# Editing a minibinder against a Brevundimonas PEGA domain-containing protein

The starting design is an 87-residue minibinder that lays its fourth strand and second helix against a PEGA domain-containing protein from Brevundimonas.

Target sequence: MIVVYDQQGRIQYTVDDPYPPELEETYSALEAEQADFNYHDEPQADVIGCYVDMVGRVVTPRPEMDVAVTGATLSNLPAGATVAVDSVFVVEDAPLAVTLEAVDAGAYSVRVSKWPYLDFETTMELTP

Starting design: QREWIFLFELYLKASERQLEQLREFLADFGFEIEEDDDGRVTIRIYIEDEGYFDARGVHNMMQFLLDFIRKLFGDDDFYLSFRYFEQ

The two are predicted to dock like this:
């Protein structure tokens, strides 16, 4: 199986065995031309929830975040994470802890994203 | 010249609403969706290569499909794979 991935190890697509031998010539040329095109051969596997660890060029499960939720505060965030509150509000390049506020009190869906982590999702009660 | 039949398989978990949106998009191209027994969605796209094998062209088409699917589902746990069938 060929795995195609970008500079951060985000898997773009795979190519199953068997494939035309000419494909490797083209992919070698693409890798030389494009900084965001990388490929290598891997044993046939399901790569959902995986990324390529660029240090070793190894298909690796994406890690889970260990986010702590206390009231309206998210803590233990990965550095530079993105915090989205429903479709309404986004904090980019977040600090390691964020206290969230909302104009209308209620329950909000909160998502924390930082590559290569799997997204962290929770429901939080927010107040003005 | 070799003629290749391309099969594209999309592996994702999708809601019924997301599947409906995907079906609407693919219908404009005459493509069909198959859902397998474990709740994964397989999209089978048969493309006859009536000319020379063009791995760069196939790569560009894969990127196009991937970009559309990412708009619909986001950067979630999915991947696109394809297979070649020589005639």
């Amino acid at each position: 199986m060929i795995v195609v991935y970008d500079q951060q190890g985000r898997i773009q697509y795979t190519v199953d065995d068997p494939y035309p031998p000419e494909l490797e010539e083209t992919y070698s040329a693409l890798e030389a031309e494009q900084a965001d095109f990388n490929y290598h051969d891997e044993p046939q596997a399901d790569v959902i929830g995986c990324y390529v660890d660029m240090v070793g060029r190894v298909v690796t499960p994406r890690p889970e975040m260990d986010v702590a939720v206390t009231g309206a505060t998210l803590s233990n965030l990965p550095a530079g994470a993105t915090v989205a509150v429903d479709s309404v509000f986004v904090v980019e390049d977040a600090p390691l802890a964020v206290t969230l506020e909302a104009v209308d009190a209620g329950a909000y869906s909160v998502r924390v994203s930082k590559w290569p982590y799997l997204d962290f999702e929770t429901t939080m009660e927010l107040t003005p | 010249q070799r003629e290749w039949i391309f099969l594209f398989e999309l592996y994702l978990k999708a809601s019924e609403r997301q599947l409906e949106q995907l079906r609407e998009f693919l219908a404009d191209f005459g493509f069909e969706i198959e859902e397998d027994d474990d709740g994964r969605v397989t999209i089978r796209i048969y493309i006859e290569d009536e000319g020379y094998f063009d791995a760069r062209g196939v790569h560009n088409m894969m990127q196009f499909l991937l970009d559309f699917i990412r708009k619909l589902f986001g950067d979630d746990d999915f991947y696109l794979s394809f297979r070649y069938f020589e005639q």

All structures and binding changes here are computed by a model, not measured.

On the strand, binder Leu80 and Phe82 form backbone hydrogen bonds with target Thr14, Phe82 also bonds to target Asp16, and binder Arg83 makes a salt bridge with that aspartate. On the helix, binder Ala55 rests against target Leu23 and Thr26, binder Arg56 pairs with target Glu33, and binder His59 hydrogen-bonds to target Tyr13. Every edit is to the binder and is compared with the running best, initially this design.

## Trial 1: Arg40 to Lys, Arg83 to Lys

Is predicted binding better after these edits, or not?

Result: Not better; about the same, so neither is kept. Position 40, on the third strand, goes from grazing the target to no steady contact. Lys83 preserves the salt bridge to target Asp16, suggesting that either positive side chain serves.

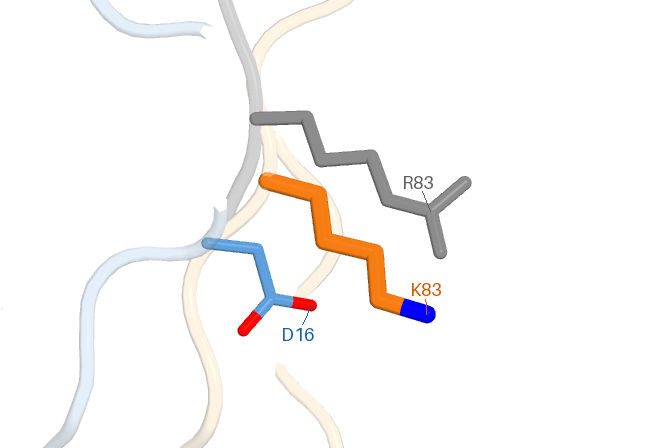
Arg83 to Lys beside target Asp16, with the old side chain gray, the new one orange and target residues blue. In every panel, a dashed line is a polar contact in that particular model; the text follows the consensus of the predictions, so the two can differ.

## Trial 2: Ala55 to Arg, Tyr84 to Phe

Would you say this pair hurts or helps predicted binding?

Result: It hurts. Ala55 lay against the target's helix and Tyr84 against target Tyr19 and Pro20. The edited binder cannot be placed reliably, so crowding by the long arginine is only a guess.

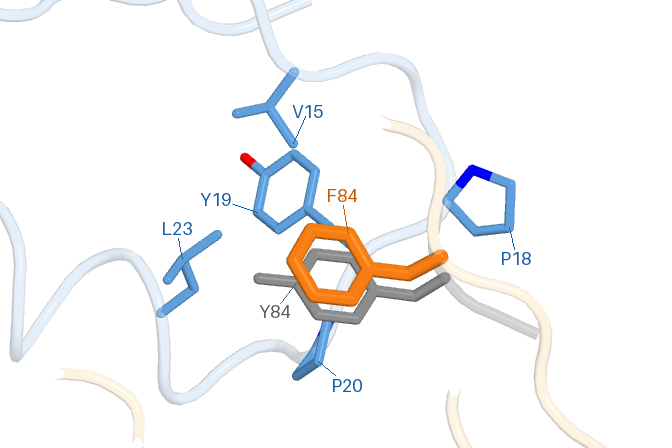
Tyr84 to Phe near target Val15, Tyr19, Pro20 and Leu23.

## Trial 3: Leu66 to Arg, Phe82 to Val

Can you tell whether these edits improve or worsen predicted binding?

Result: They improve it greatly, giving a new running best. Val82 keeps the backbone bonds and touches target Val15 but no longer Tyr13. On the helix, Arg66 only brushes target Gln12, where leucine packed. The binder shifts, bringing its Asp54 and Ala55 into new contacts with the target's helix. Valine favors strands and its smaller size may permit this seating, but neither edit is tested alone.

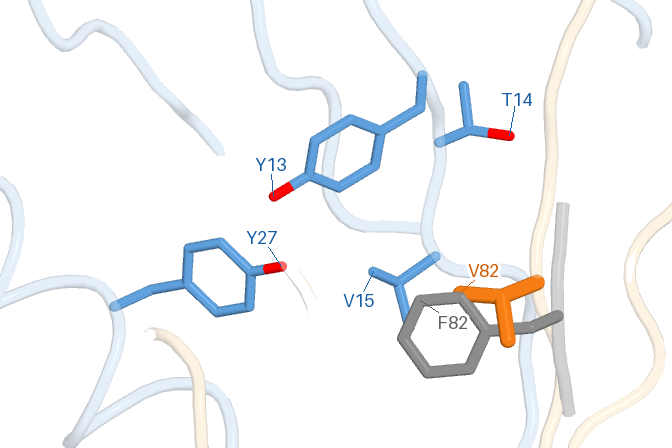
Phe82 to Val near target Tyr13, Thr14, Val15 and Tyr27.

## Trial 4: Arg56 to Val, Tyr79 to Gly

Is binding predicted to be better with this pair?

Result: No, worse. Val56 touches target Leu30 but cannot form the salt bridge with target Glu33. Gly79, on the fourth strand, gives up most of tyrosine's packing against target Val47 and Ile48. Either loss could be responsible.

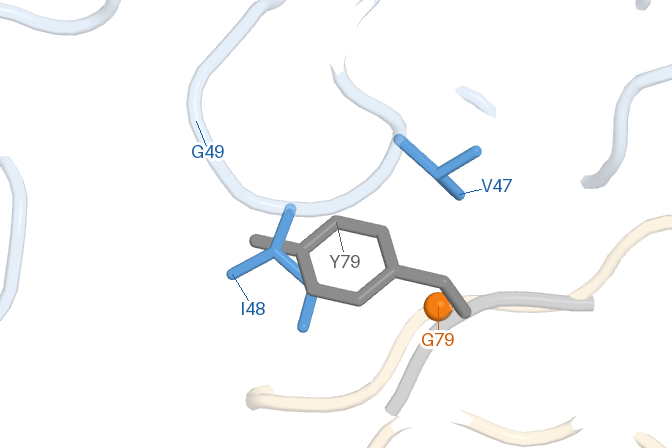
Tyr79 to Gly near target Val47, Ile48 and Gly49.

## Trial 5: Ala55 to Leu, Tyr84 to Phe

Do these edits hurt or help modelled binding?

Result: Neither, and the running best stands. As the binder shifts, Leu55 trades target Tyr27 and Leu30 for Glu22 and Leu23. Phe84 keeps the ring's contacts and adds target Val15 and Leu23. Gains may offset losses, and the tolerance of Phe84 casts suspicion on Arg55 in trial 2.

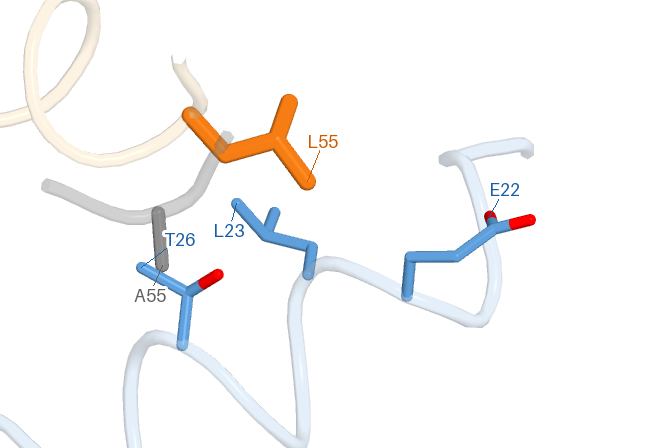
Ala55 to Leu near target Glu22, Leu23 and Thr26, with the old binder laid onto the new pose.

## Trial 6: His59 to Ile, Met62 to Val

Does this pair improve or worsen predicted binding?

Result: It worsens it. Ile59 still touches target Leu30 but loses histidine's hydrogen bond to target Tyr13 and its contact with Phe37. Val62, a helical turn along, meets target Tyr13 as methionine did. The missing bond may matter, as may valine's and isoleucine's weaker preference for helices.

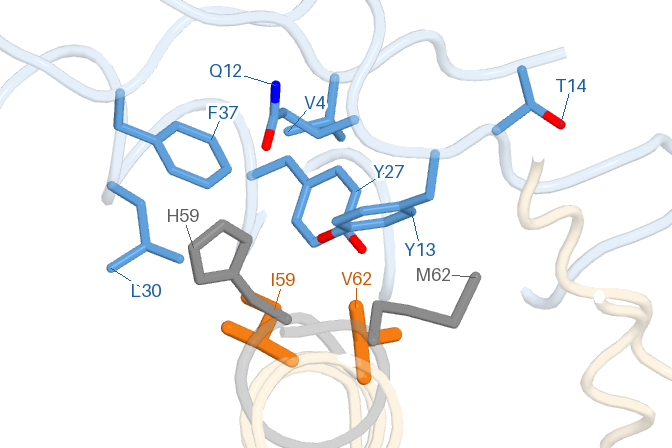
His59 to Ile and Met62 to Val near target Tyr13, Tyr27, Leu30 and Phe37.

## Trial 7: Asp54 to Glu, Asp75 to Glu

Is predicted binding better after these loop edits, or not?

Result: Not better; it is worse. Glu54 loses aspartate's contact with target Thr26, and binder Ala55 loses its backbone hydrogen bond there. Position 75 has no steady contact either way. With charge unchanged, side-chain length may matter.

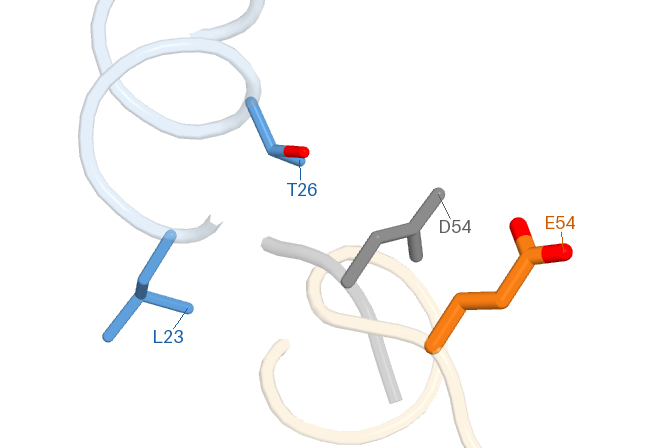
Asp54 to Glu near target Leu23 and Thr26.

## Trial 8: Asp54 to Ile, Tyr79 to Trp

Would you expect these edits to hurt or help binding?

Result: They are predicted to hurt. Trp79 keeps target Val47 and Ile48 and hydrogen-bonds to target Thr14 in place of Gly49. However, Ile54 leaves target Thr26 and the binder shifts, perhaps outweighing the larger ring's added packing.

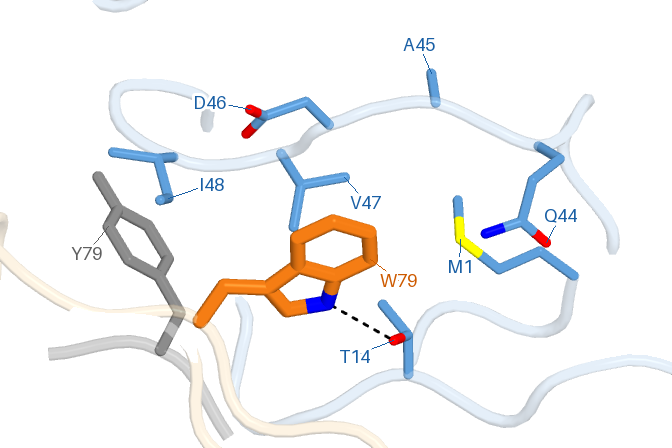
Tyr79 to Trp near target Thr14, Asp46, Val47 and Ile48.

## Trial 9: His59 to Phe, Tyr79 to Leu

Can you tell whether this pair improves or worsens modelled binding?

Result: It worsens it. Phe59 retains target Leu30 and Phe37, and Leu79 retains target Val47 and Ile48. Neither side chain can hydrogen-bond, so the links to target Tyr13 and Gly49 vanish. Hydrophobic packing alone seems insufficient.

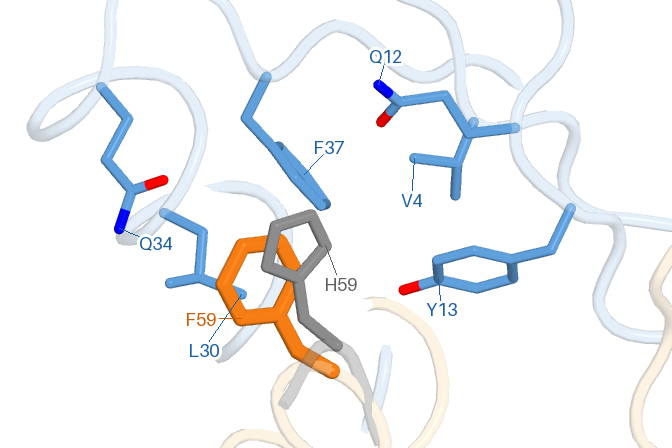
His59 to Phe near target Tyr13, Leu30 and Phe37.

## Trial 10: Met62 to Lys, Leu80 to Ile

Is binding predicted to be better after these edits?

Result: No, far worse, and no dependable pose emerges. Both original side chains lay against target Tyr13. Burying lysine's charge or changing the branching at position 80 could disturb that patch, but there are no contacts to check.

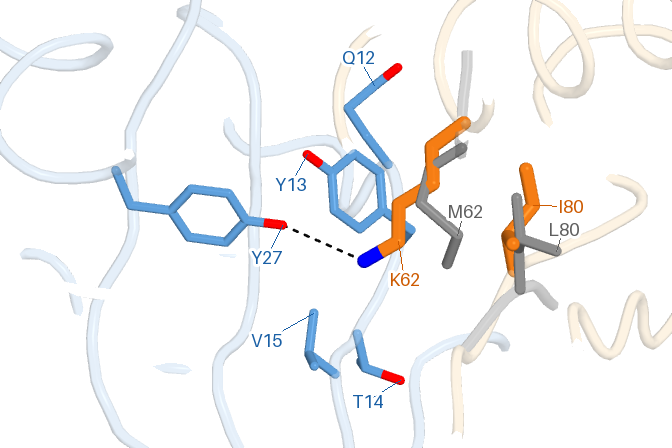
Met62 to Lys and Leu80 to Ile near target Gln12, Tyr13, Thr14 and Val15.

## Trial 11: Phe53 to Tyr, Asp54 to Asn

Do these loop edits hurt or help predicted binding?

Result: They hurt. Phe53 grazed target Leu23 and Asp54 touched target Thr26; neither replacement makes steady contact. Since glutamate, isoleucine and asparagine all lose that touch, aspartate's shortness and charge together may suit the start of the binder's helix.

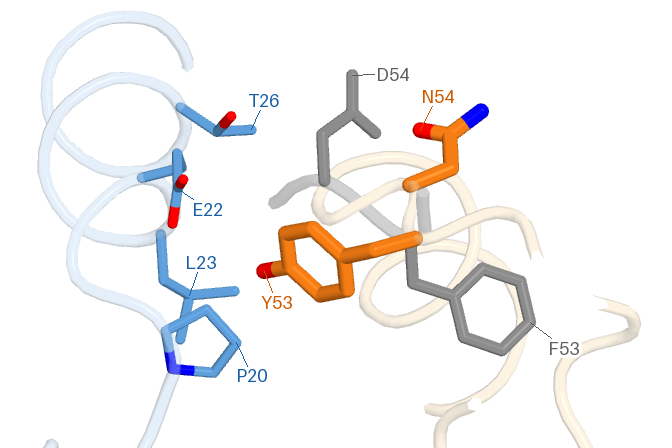
Phe53 to Tyr and Asp54 to Asn near target Pro20, Glu22, Leu23 and Thr26.

## Trial 12: Ala55 to Leu, Arg83 to Tyr

Does this pair improve or worsen computed binding?

Result: It worsens it greatly. Leu55 makes the same contacts as in trial 5, while Tyr83 replaces the salt bridge to target Asp16 with a hydrogen bond. Leucine was tolerated earlier, so the lost charge is the likelier cause, though its partner edit differed.

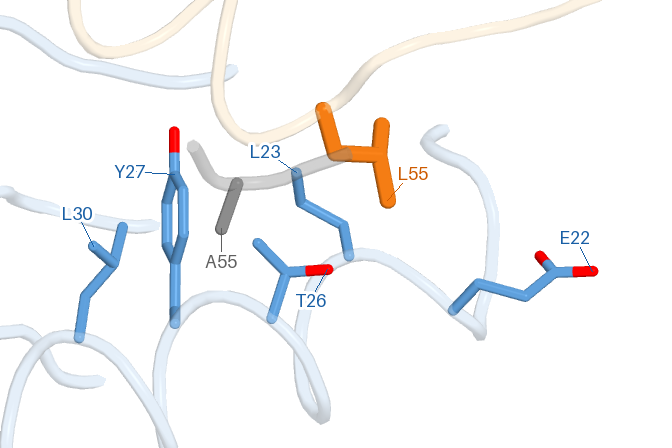
Ala55 to Leu near target Glu22, Leu23, Thr26, Tyr27 and Leu30.

## Trial 13: Ala55 to Lys, Arg56 to Thr

Is predicted binding better with these edits, or not?

Result: It is worse. The binder shifts, and Lys55 keeps only target Thr26 of alanine's partners. Short, neutral Thr56 cannot form the salt bridge to target Glu33, and moving the positive charge one position does not restore it.

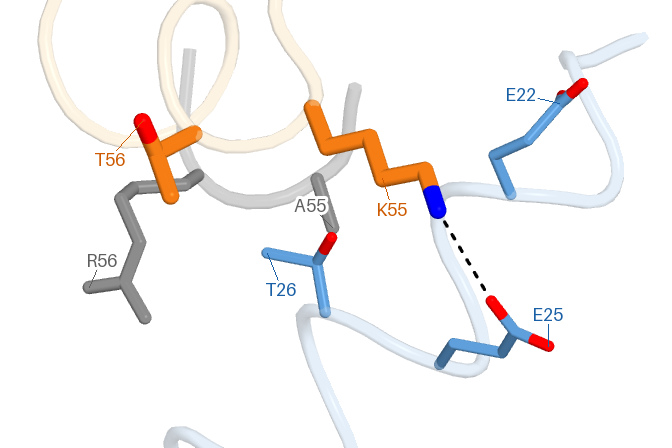
Ala55 to Lys and Arg56 to Thr near target Glu22, Glu25 and Thr26, with the old binder laid onto the new pose.

## Trial 14: Val58 to Leu, Ser81 to Tyr

Would you say this pair hurts or helps modelled binding?

Result: It hurts. On the helix, Leu58 only skims the target, as valine did. On the strand, Tyr81 packs against target Thr14, which serine merely brushed. Binder Ala55 loses target Leu30, but the contacts do not clearly explain the decline.

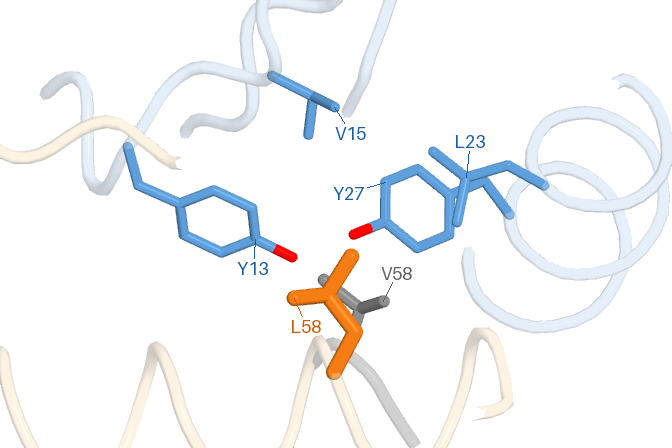
Val58 to Leu near target Tyr13, Val15, Leu23 and Tyr27.

## Trial 15: Ala55 to His, Arg66 to Lys

Can you tell whether these edits improve or worsen predicted binding?

Result: They worsen it. Lys66 gains a hydrogen bond to target Gln12. His55, however, moves toward target Pro20 and Glu22, giving up Tyr27, Leu30 and the backbone bond to Thr26. Its bulk may unseat the helix.

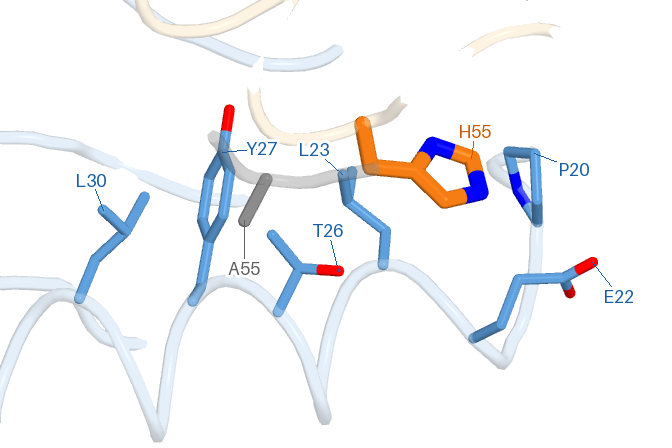
Ala55 to His near target Pro20, Glu22, Leu23, Thr26, Tyr27 and Leu30.

## Trial 16: Ala55 to Gln, Arg56 to Val

Is modelled binding better after this pair?

Result: No, it is worse. The binder shifts and neither new residue holds a steady contact. Both alanine's fit against the target's helix and the salt bridge to target Glu33 are gone, suggesting this end has loosened.

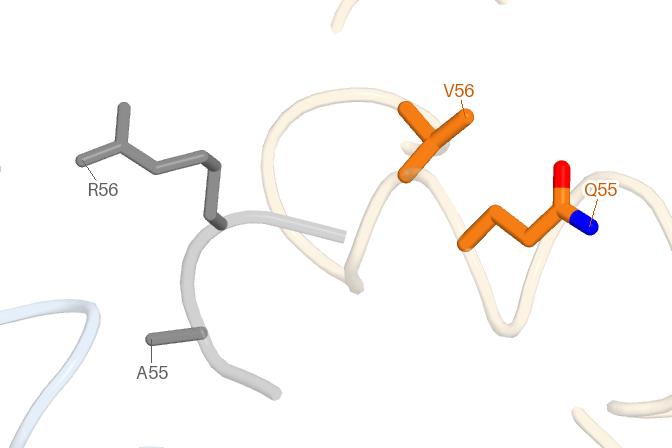
Ala55 to Gln and Arg56 to Val, with the old binder laid onto the new pose and no target residue near enough to draw.

## Trial 17: His59 to Phe, Leu80 to Asn

Do these edits hurt or help predicted binding?

Result: They hurt badly, leaving the binder's placement uncertain. Both original residues touched target Tyr13. Phe59 still allowed a pose in trial 9, so polar Asn80 replacing a hydrophobic strand residue plausibly adds to the damage.

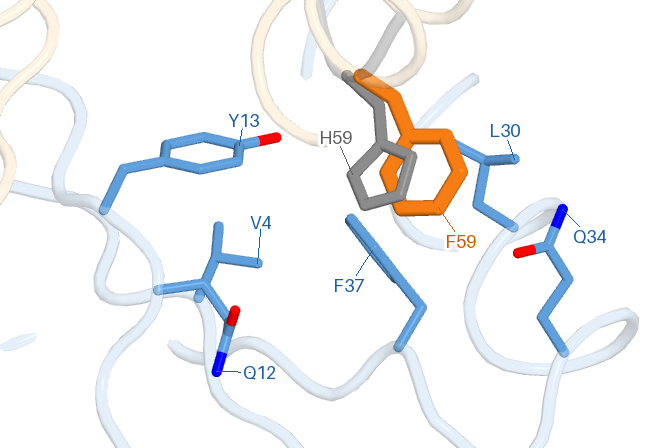
His59 to Phe near target Tyr13, Leu30 and Phe37.

## Trial 18: Met62 to Ala, Glu86 to Lys

Does this pair improve or worsen predicted binding?

Result: It improves it, and becomes the running best. Small, helix-friendly Ala62 still touches target Tyr13, and binder Trp4 gains target Pro18 and Tyr19. Position 86, on the fourth strand, has no steady contact before or after, though lysine could suit the acidic target from a distance. The two contributions cannot be separated.

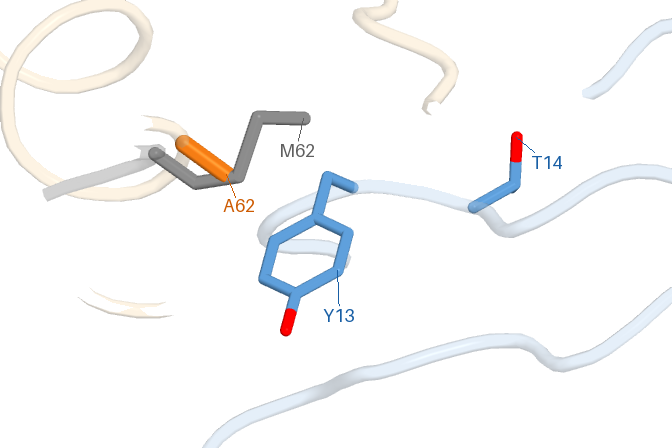
Met62 to Ala beside target Tyr13 and Thr14.

## The final design

The overall best carries Leu66 to Arg, Phe82 to Val, Met62 to Ala and Glu86 to Lys. Its interface is confidently modelled, and its predicted binding is far better than the start's.

Final design: QREWIFLFELYLKASERQLEQLREFLADFGFEIEEDDDGRVTIRIYIEDEGYFDARGVHNMAQFLRDFIRKLFGDDDFYLSVRYFKQ

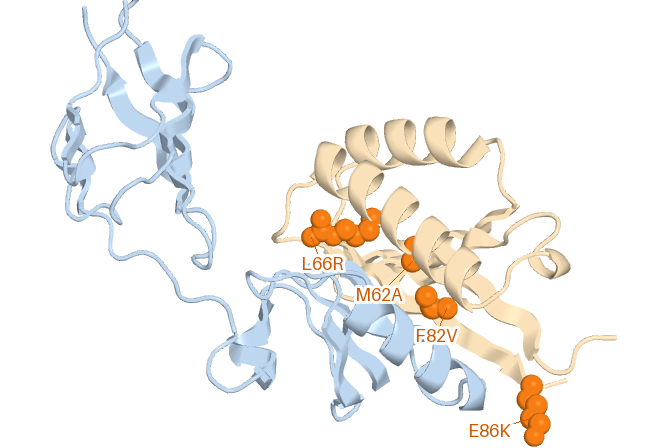
The final complex, with the target pale blue, the binder pale orange and side chains that differ from the start as orange spheres.

## What this target wants

These preferences are inferred from paired edits. The predictions favor a binder strand paired with target Thr14 and Asp16, carrying leucine at 80, compact valine at 82 and a positive charge at 83. Tyrosine at binder 79 covers target Val47 and Ile48, while aromatic rings at binder 4 and 84 meet target Tyr19 and Pro20.

Along the binder's helix, they favor aspartate leading in at 54, alanine at 55, arginine at 56 for target Glu33, histidine at 59 and alanine at 62 for target Tyr13, and arginine at 66 beside target Gln12.

They disfavor large polar residues at binder 55, where leucine is tolerated in one pairing, and the loss of either salt bridge at 56 or 83. Above all, the models argue against disturbing the packing around target Tyr13 with lysine at 62 or a replacement for Leu80.